Side-chain swaps in a minibinder against a DinB-like protein

The target is a DinB-like domain-containing protein from Chloroflexota.

Target sequence: MESNHRRNHLDKLNYIKHTLTSVHLRILSICDGLSHEQLVWRPSPTANNIAFNIWHISRGEESIANLINSTQKHIWISDGWRERFGHNEETDEYKNACDILNLPMPEHSILIGYMEAAFEKTISIVDQLTNDSLEFAIDQAKPEYTSSIYLAHLTTHKNSHHGQIDYIRGLQSPGWSAKSGIGMIT

Starting binder: RFLSFEEMLELFGDEGFQYFFRDFYEDFLFLLKVFGEDKEEILDEIFYEDFQEYQQFYEEINK

Computed backbone of the complex, before any changes:
């Protein structure tokens, strides 16, 4: 059994960065070359589409990045991504499923562009962490929710949406299979 | 609570779900190895929460 001693904590930062990079690349791969029609297609009238999944994980990733480093502005606004998506301050406040279903979704290059920018922001913040700062509580009310735990959650959250995108791709193109998993047999 | 690999396959035996489960479960085992057993409870909570999100999506499409 691998121990929890201090050398394992030094390895933790590298493993976190590895898993974040791995899930990011898998999502990029399964989204590569998709047409706008594929991105906005819904398997049912109220189901998430691929564009929603890309937008949702990217916004969630930047939110977690800003929890870990609250001194940075959201690039969603400061770099003009919100405007390029056709979103605004009002759409940022949408809470109900009907409004969210009606959010405009931009072309592939804009969707992927923000996803890449949010990932690069996350990696930049991870590169600034130390073994000590990685384990500080972000919120005193939730002392177990350290930067390390939020980054683990980001990995599993992106994996969940990776699975949704894979499922939608399979519905669109019978016989398609993701090549991101080693050992997958179609 | 965390379901076993066999329990998950039995409940949701379609191809798309099995692919998701493999990647998701393998990443969880990797995180558990790196973080250690003293973090198992909070990692289990995170895993279950994100799995339920996928399950809700799957059920919405297949209702």
């Amino acid at each position: 059994m691998e121990s929890n001693h201090r050398r394992n904590h030094l390895d933790k930062l590298n493993y976190i960065k590895h898993t974040l990079t791995s899930v990011h690349l898998r999502i990029l791969s399964i989204c590569d070359g998709l047409s706008h029609e594929q991105l906005v297609w819904r398997p049912s009238p109220t189901a998430n589409n691929i564009a929603f999944n890309i937008w949702h994980i990217s916004r969630g990733e930047e939110s977690i990045a800003n929890l870990i480093n609250s001194t940075q502005k959201h690039i969603w606004i400061s770099d003009g991504w919100r405007e390029r998506f056709g979103h605004n301050e009002e759409t940022d406040e949408y809470k109900n499923a009907c409004d969210i279903l009606n959010l405009p979704m931009p072309e592939h290059s804009i969707l992927i562009g923000y996803m890449e920018a949010a990932f690069e922001k996350t990696i930049s913040i991870v590169d600034q962490l130390t073994n000590d700062s990685l384990e500080f509580a972000i919120d005193q009310a939730k002392p177990e929710y350290t930067s390390s735990i939020y980054l683990a959650h980001l990995t599993t959250h992106k994996n969940s949406h990776h699975g949704q995108i894979d499922y939608i791709r399979g519905l669109q193109s019978p016989g398609w299979s993701a090549k991101s998993g080693i050992g997958m047999i179609t | 609570r965390f379901l076993s690999f066999e329990e998950m396959l039995e409940l949701f035996g379609d191809e798309g779900f099995q692919y998701f489960f493999r990647d998701f479960y393998e990443d969880f085992l990797f995180l558990l190895k790196v973080f250690g057993e003293d973090k198992e409870e909070i990692l289990d909570e995170i895993f279950y929460e994100d799995f339920q999100e996928y399950q809700q999506f799957y059920e919405e499409i297949n209702k």

Every structure and every effect on binding described here comes from computation, not experiment.

The first candidate is I46T, in the binder's third helix, where Ile46 rests against the target's His153 and Thr156. With this swap, predicted binding comes out far weaker than for the starting design. The variant cannot be placed reliably on the target. Threonine is shorter and more polar, so it probably gives up needed nonpolar contact. Ile46 stays.

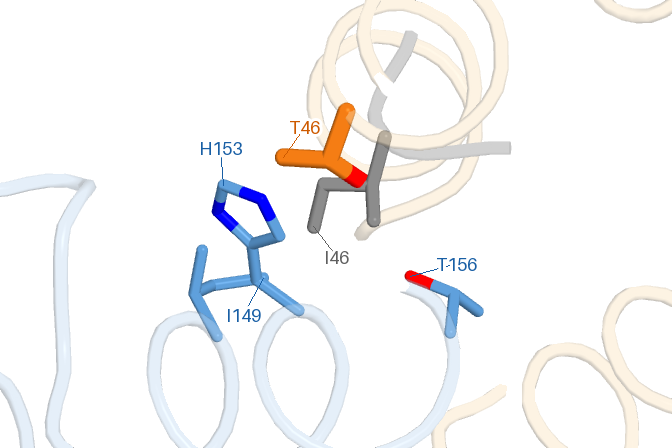
I46T, with the old side chain in gray, the new one in orange, and the target's Ile149, His153 and Thr156 in blue. The close-ups each come from a single predicted structure, whose polar contacts are dashed; the text counts only contacts that most of the models share.

Near the end of that helix, I61V trims a residue touching the target's Pro43 and Tyr167. Once the swap is made, the binder is predicted to grip more tightly. Valine keeps both partners with one carbon fewer, so the contacts do not explain the gain. This becomes the best design so far.

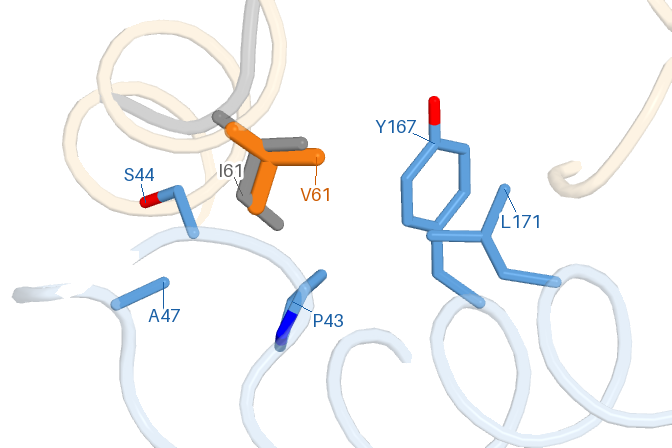
I61V beside the target's Pro43, Tyr167 and Leu171.

I46Q returns to the isoleucine lying on the target's His153 and Thr156. Grafting it onto the best design so far greatly loosens the modelled grip, and no dependable arrangement of the complex emerges. Glutamine has the reach that threonine lacks, which suggests that polarity is their shared problem. The swap is dropped.

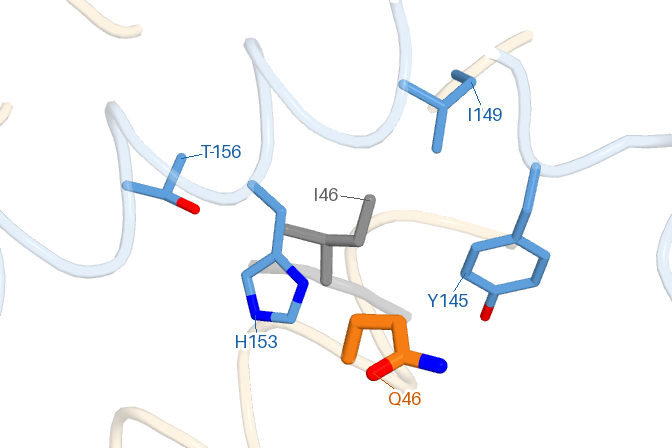
I46Q, overlaid on the earlier design's pose, with the target's Tyr145, Ile149, His153 and Thr156.

The next candidate pairs R22W with L31V in the second helix. The binder's Arg22 sits near a like charge, the target's Lys179, while its Leu31 touches the target's Ala152 and Thr155. Predicted engagement of the target wanes. Trp22 finds no lasting partner, Val31 keeps only Ala152, and the binder's Phe35 loses the target's Ile149, although its Glu53 gains a hydrogen bond to the target's His157. Thinner packing may outweigh any relief of repulsion, but the two swaps cannot be judged separately. Neither is kept.

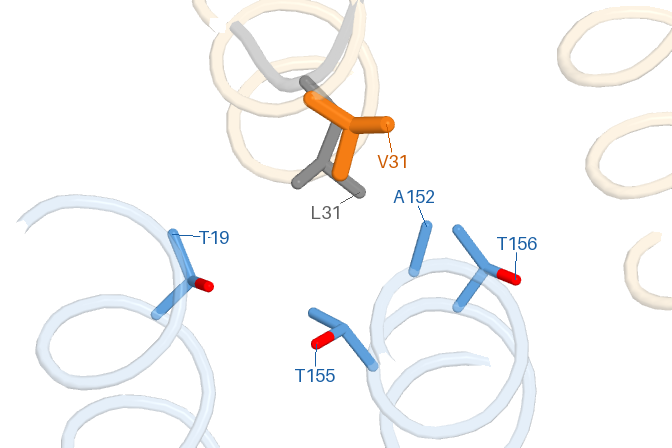
L31V among the target's Thr19, Ala152, Thr155 and Thr156.

I46V shortens the side chain spanning the target's His153 and Thr156 while keeping it nonpolar. The binder is expected to bind less tightly than the best design so far. Val46 holds His153 but no longer reaches Thr156, so isoleucine's extra carbon appears useful, and Ile46 remains.

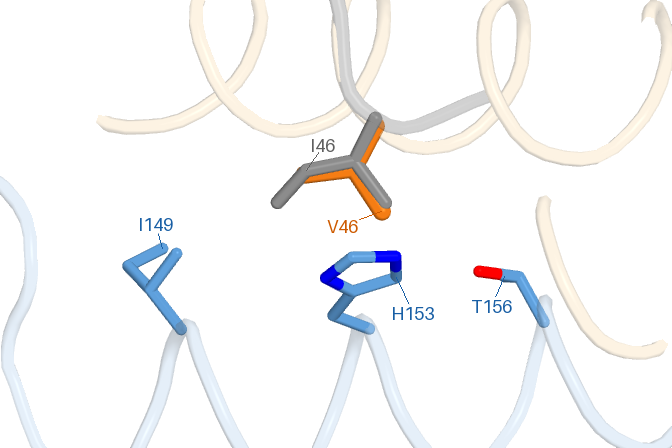
I46V facing the target's Ile149, His153 and Thr156.

I46Y puts an aromatic ring at the same spot over the target's His153 and Thr156. Bearing this swap, the binder is predicted to bind less strongly. Tyr46 meets the target's Tyr145, Ile149 and His153 but misses Thr156. The binder's Lys39 and Leu43 also pick up Ile149, while its Phe24 loses the target's Ser160. Fit seems to matter more than bulk here, and isoleucine is retained.

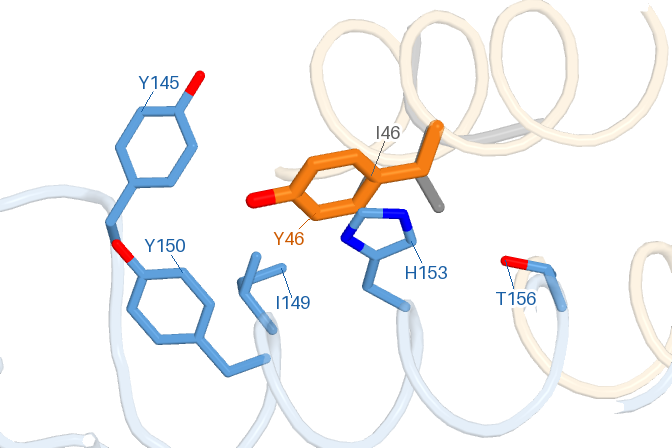
I46Y with the target's Tyr145, Ile149, His153 and Thr156.

F35H changes a second-helix phenylalanine nestled among the target's Lys12, Ile16, Ser148, Ile149 and Ala152. Computed binding comes out far weaker than for the best design so far, with no trustworthy placement of the binder. This largely nonpolar patch probably suits a phenyl ring much better than a smaller, polar imidazole. Phe35 stays.

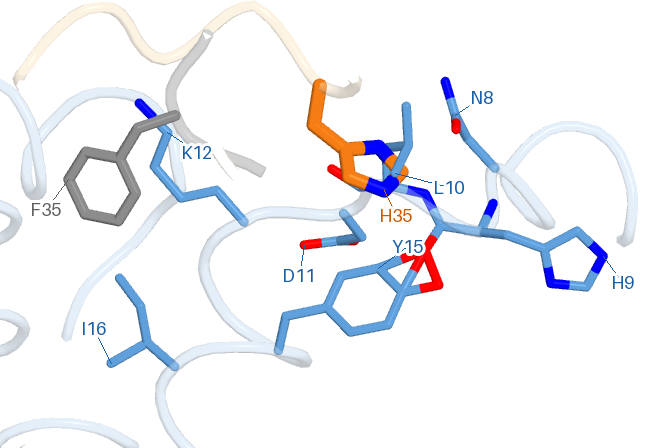
F35H, overlaid on the earlier design's pose, near the target's Lys12, Tyr15 and Ile16.

In the third helix, F57N removes a ring that lies against the target's Asn48, Gln164, Tyr167 and Ile168. Once it is made, the binder is predicted to grip far more loosely. The bound geometry becomes uncertain, but a small amide presumably cannot cover the surface that the ring buries. The swap is discarded.

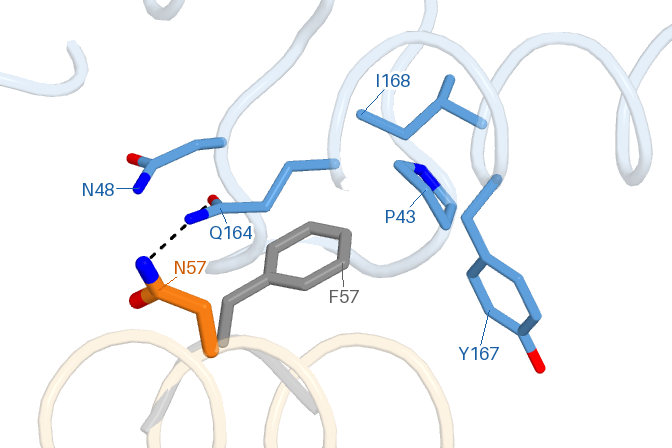
F57N among the target's Asn48, Gln164, Tyr167 and Ile168.

G16L and I42K come together. The binder's Gly16, in the second helix, grazes the target's Asp166 and Tyr167, and its Ile42, in the third, leans on the target's Glu144, Tyr145 and Ile149. Adding the pair loosens the predicted grip. Leu16 makes no stable contact, while Lys42 hydrogen-bonds to Tyr145 and keeps Ile149 but loses Glu144. The binder's Lys39 gains a salt bridge to the target's Glu135, and its Phe35 loses Ile149. The new polar contacts may not repay the lost packing, though either swap could be responsible. Both are dropped.

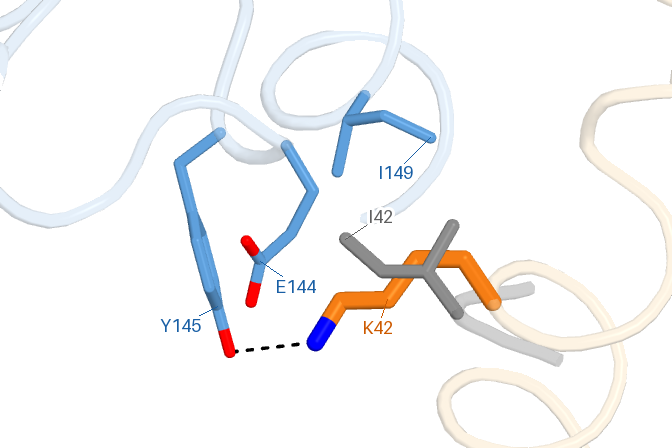
I42K beside the target's Glu144, Tyr145 and Ile149.

F57H offers a different ring to the target's Asn48, Gln164, Tyr167 and Ile168, the partners of the binder's Phe57. Modelled engagement falls sharply, and the binder has no convincing docked position. Taken with asparagine, this suggests that the site needs a large hydrophobic side chain and that aromaticity alone is insufficient. Phe57 remains.

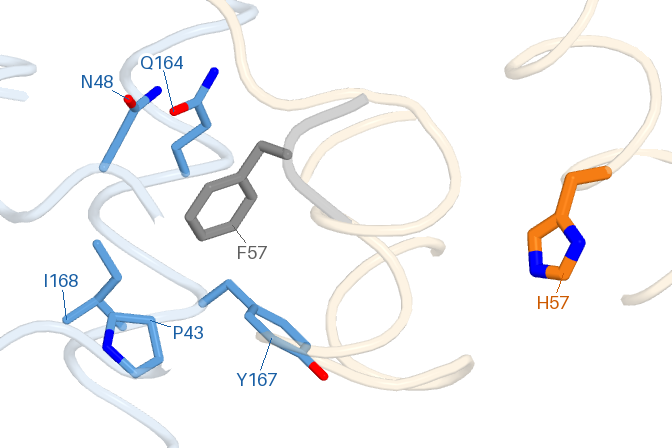
F57H, overlaid on the earlier design's pose, with the target's Asn48, Gln164, Tyr167 and Ile168.

Another candidate combines D23Y and L43I. The binder's Asp23, in the second helix, forms a salt bridge with the target's Arg26, and its Leu43, in the third, only brushes the target's Ile149 and Ala152. With both swaps, the binder is expected to bind less tightly. Tyr23 lies against the target's Asn159, His162 and Ile182, with a backbone hydrogen bond to Asn159, and Ile43 has no steady partner. The binder's Phe47 gains the target's Thr156, but neither its position 23 nor its Asp27 now pairs with Arg26. Lost charge pairing may contribute, though neither swap is tested alone. Both are set aside.

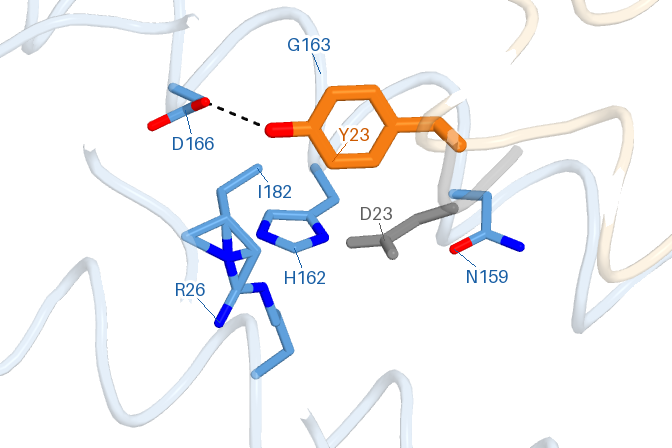
D23Y near the target's Arg26, Asn159, His162 and Ile182.

L31M alters the second-helix leucine that touches the target's Ala152 and Thr155. Bearing this swap, the binder is predicted to bind more strongly than the best design so far. Met31 keeps Ala152 and trades Thr155 for the target's Tyr15, which the binder's Phe35 now touches too. The flexible, unbranched chain plausibly reaches across this patch better. The gain comes even though the binder's Phe20 loses the target's Ser160 and its Asp27 loses the salt bridge to the target's Arg26, so that bridge appears dispensable. Met31 is carried forward with Val61.

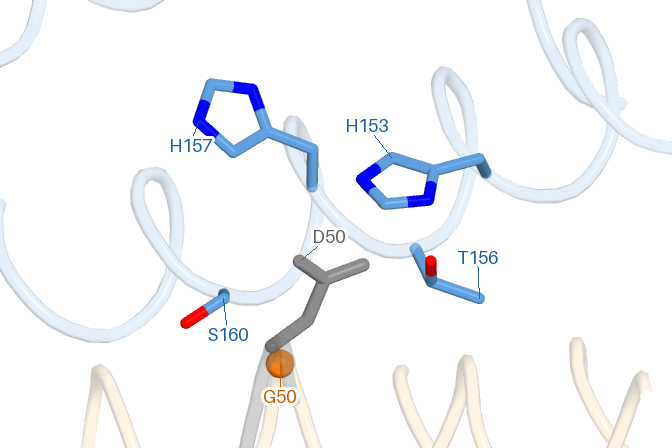
D50G beside the target's His153, Thr156, His157 and Ser160.

Just before Met31 is adopted, the design carrying only I61V also receives D50G as a separate candidate. The binder's Asp50, in the third helix, hydrogen-bonds to the target's His153, Thr156 and the backbone of His157, and rests against the latter two. Computed binding comes out far weaker. Gly50 retains only a backbone hydrogen bond to the target's Ser160. Losing the side-chain network is the likely cause, and glycine may also destabilize the helix. Asp50 stays, and the L31M design is the one taken onward.

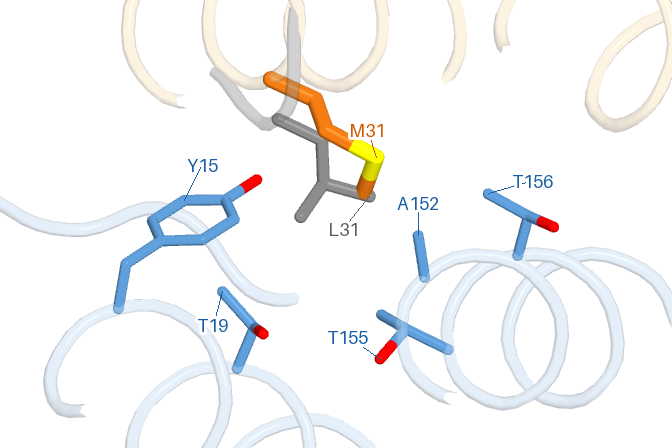
L31M among the target's Tyr15, Ala152 and Thr155.

F47I replaces a third-helix ring that touches the target's Thr156. Once it is made, the binder is predicted to grip more loosely than the best design so far. Ile47 still touches Thr156, so the contacts offer no clear reason. Phe47 is kept.

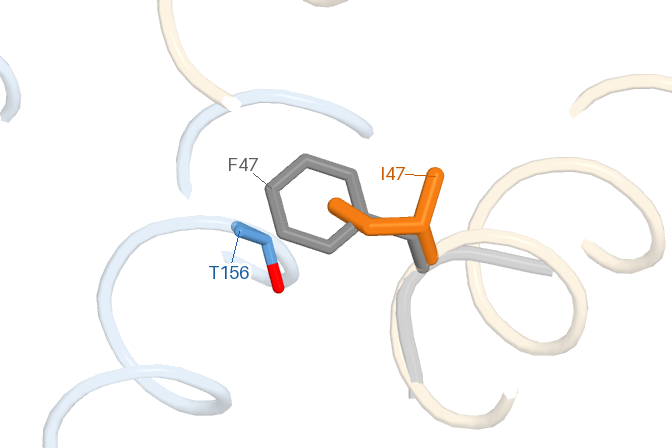
F47I next to the target's Thr156.

F17Y is paired with Q56N. The binder's Phe17, in the second helix, lies against the target's Asp166 and Tyr167, while its Gln56, in the third, has no regular target partner. Grafting the pair onto the best design so far improves the modelled grip. Neither new residue holds a steady contact, but the binder's Phe20 regains the target's Ser160, and its Asp23 and Glu26 now meet the target's Met184. The benefit may be indirect and cannot be assigned to either swap. Both are kept.

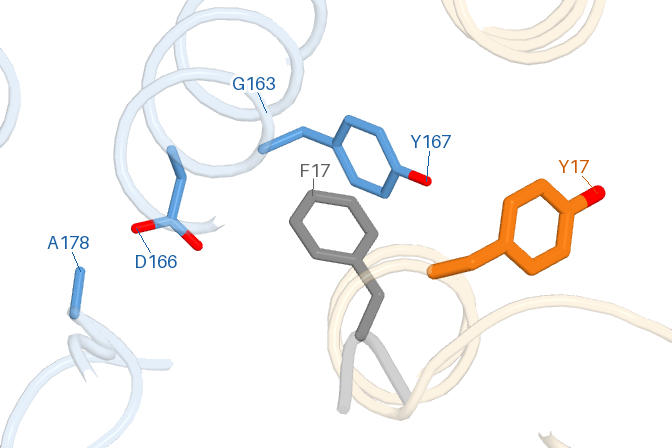
F17Y near the target's Gly163, Asp166 and Tyr167.

The best design overall carries F17Y, L31M, Q56N and I61V. It is predicted to bind far better than the start, with a confidently modelled interface.

Final binder: RFLSFEEMLELFGDEGYQYFFRDFYEDFLFMLKVFGEDKEEILDEIFYEDFQEYQNFYEEVNK

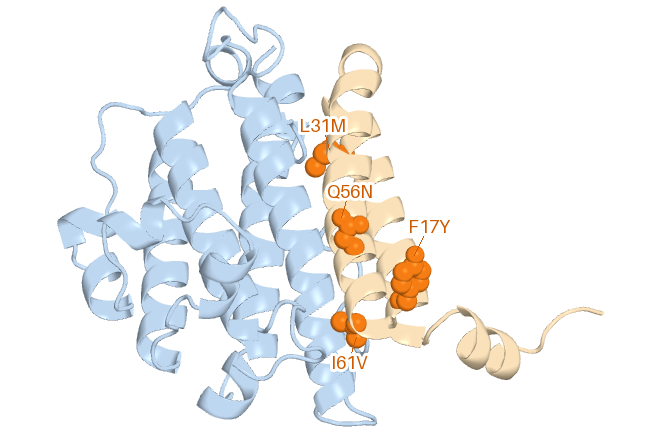
The final complex, with the target in pale blue, the binder in pale orange and the changed side chains as orange spheres.

The predictions favor a binder that lays well-fitted hydrophobic side chains from two helices along this target. Phe35 covers the patch around the target's Ile16 and Ile149, with Met31 reaching the target's Tyr15 and Ala152. Ile46 spans the target's His153 and Thr156, and Phe57 fills the site by the target's Gln164, Tyr167 and Ile168. Between them, Asp50 supplies hydrogen bonds around the target's His153 and His157. Valine is preferred to isoleucine at binder position 61, and phenylalanine to isoleucine at 47. The changes to avoid most are polar replacements at binder positions 35, 46 and 57 and removal of the Asp50 side chain, followed by making position 46 either smaller or bulkier.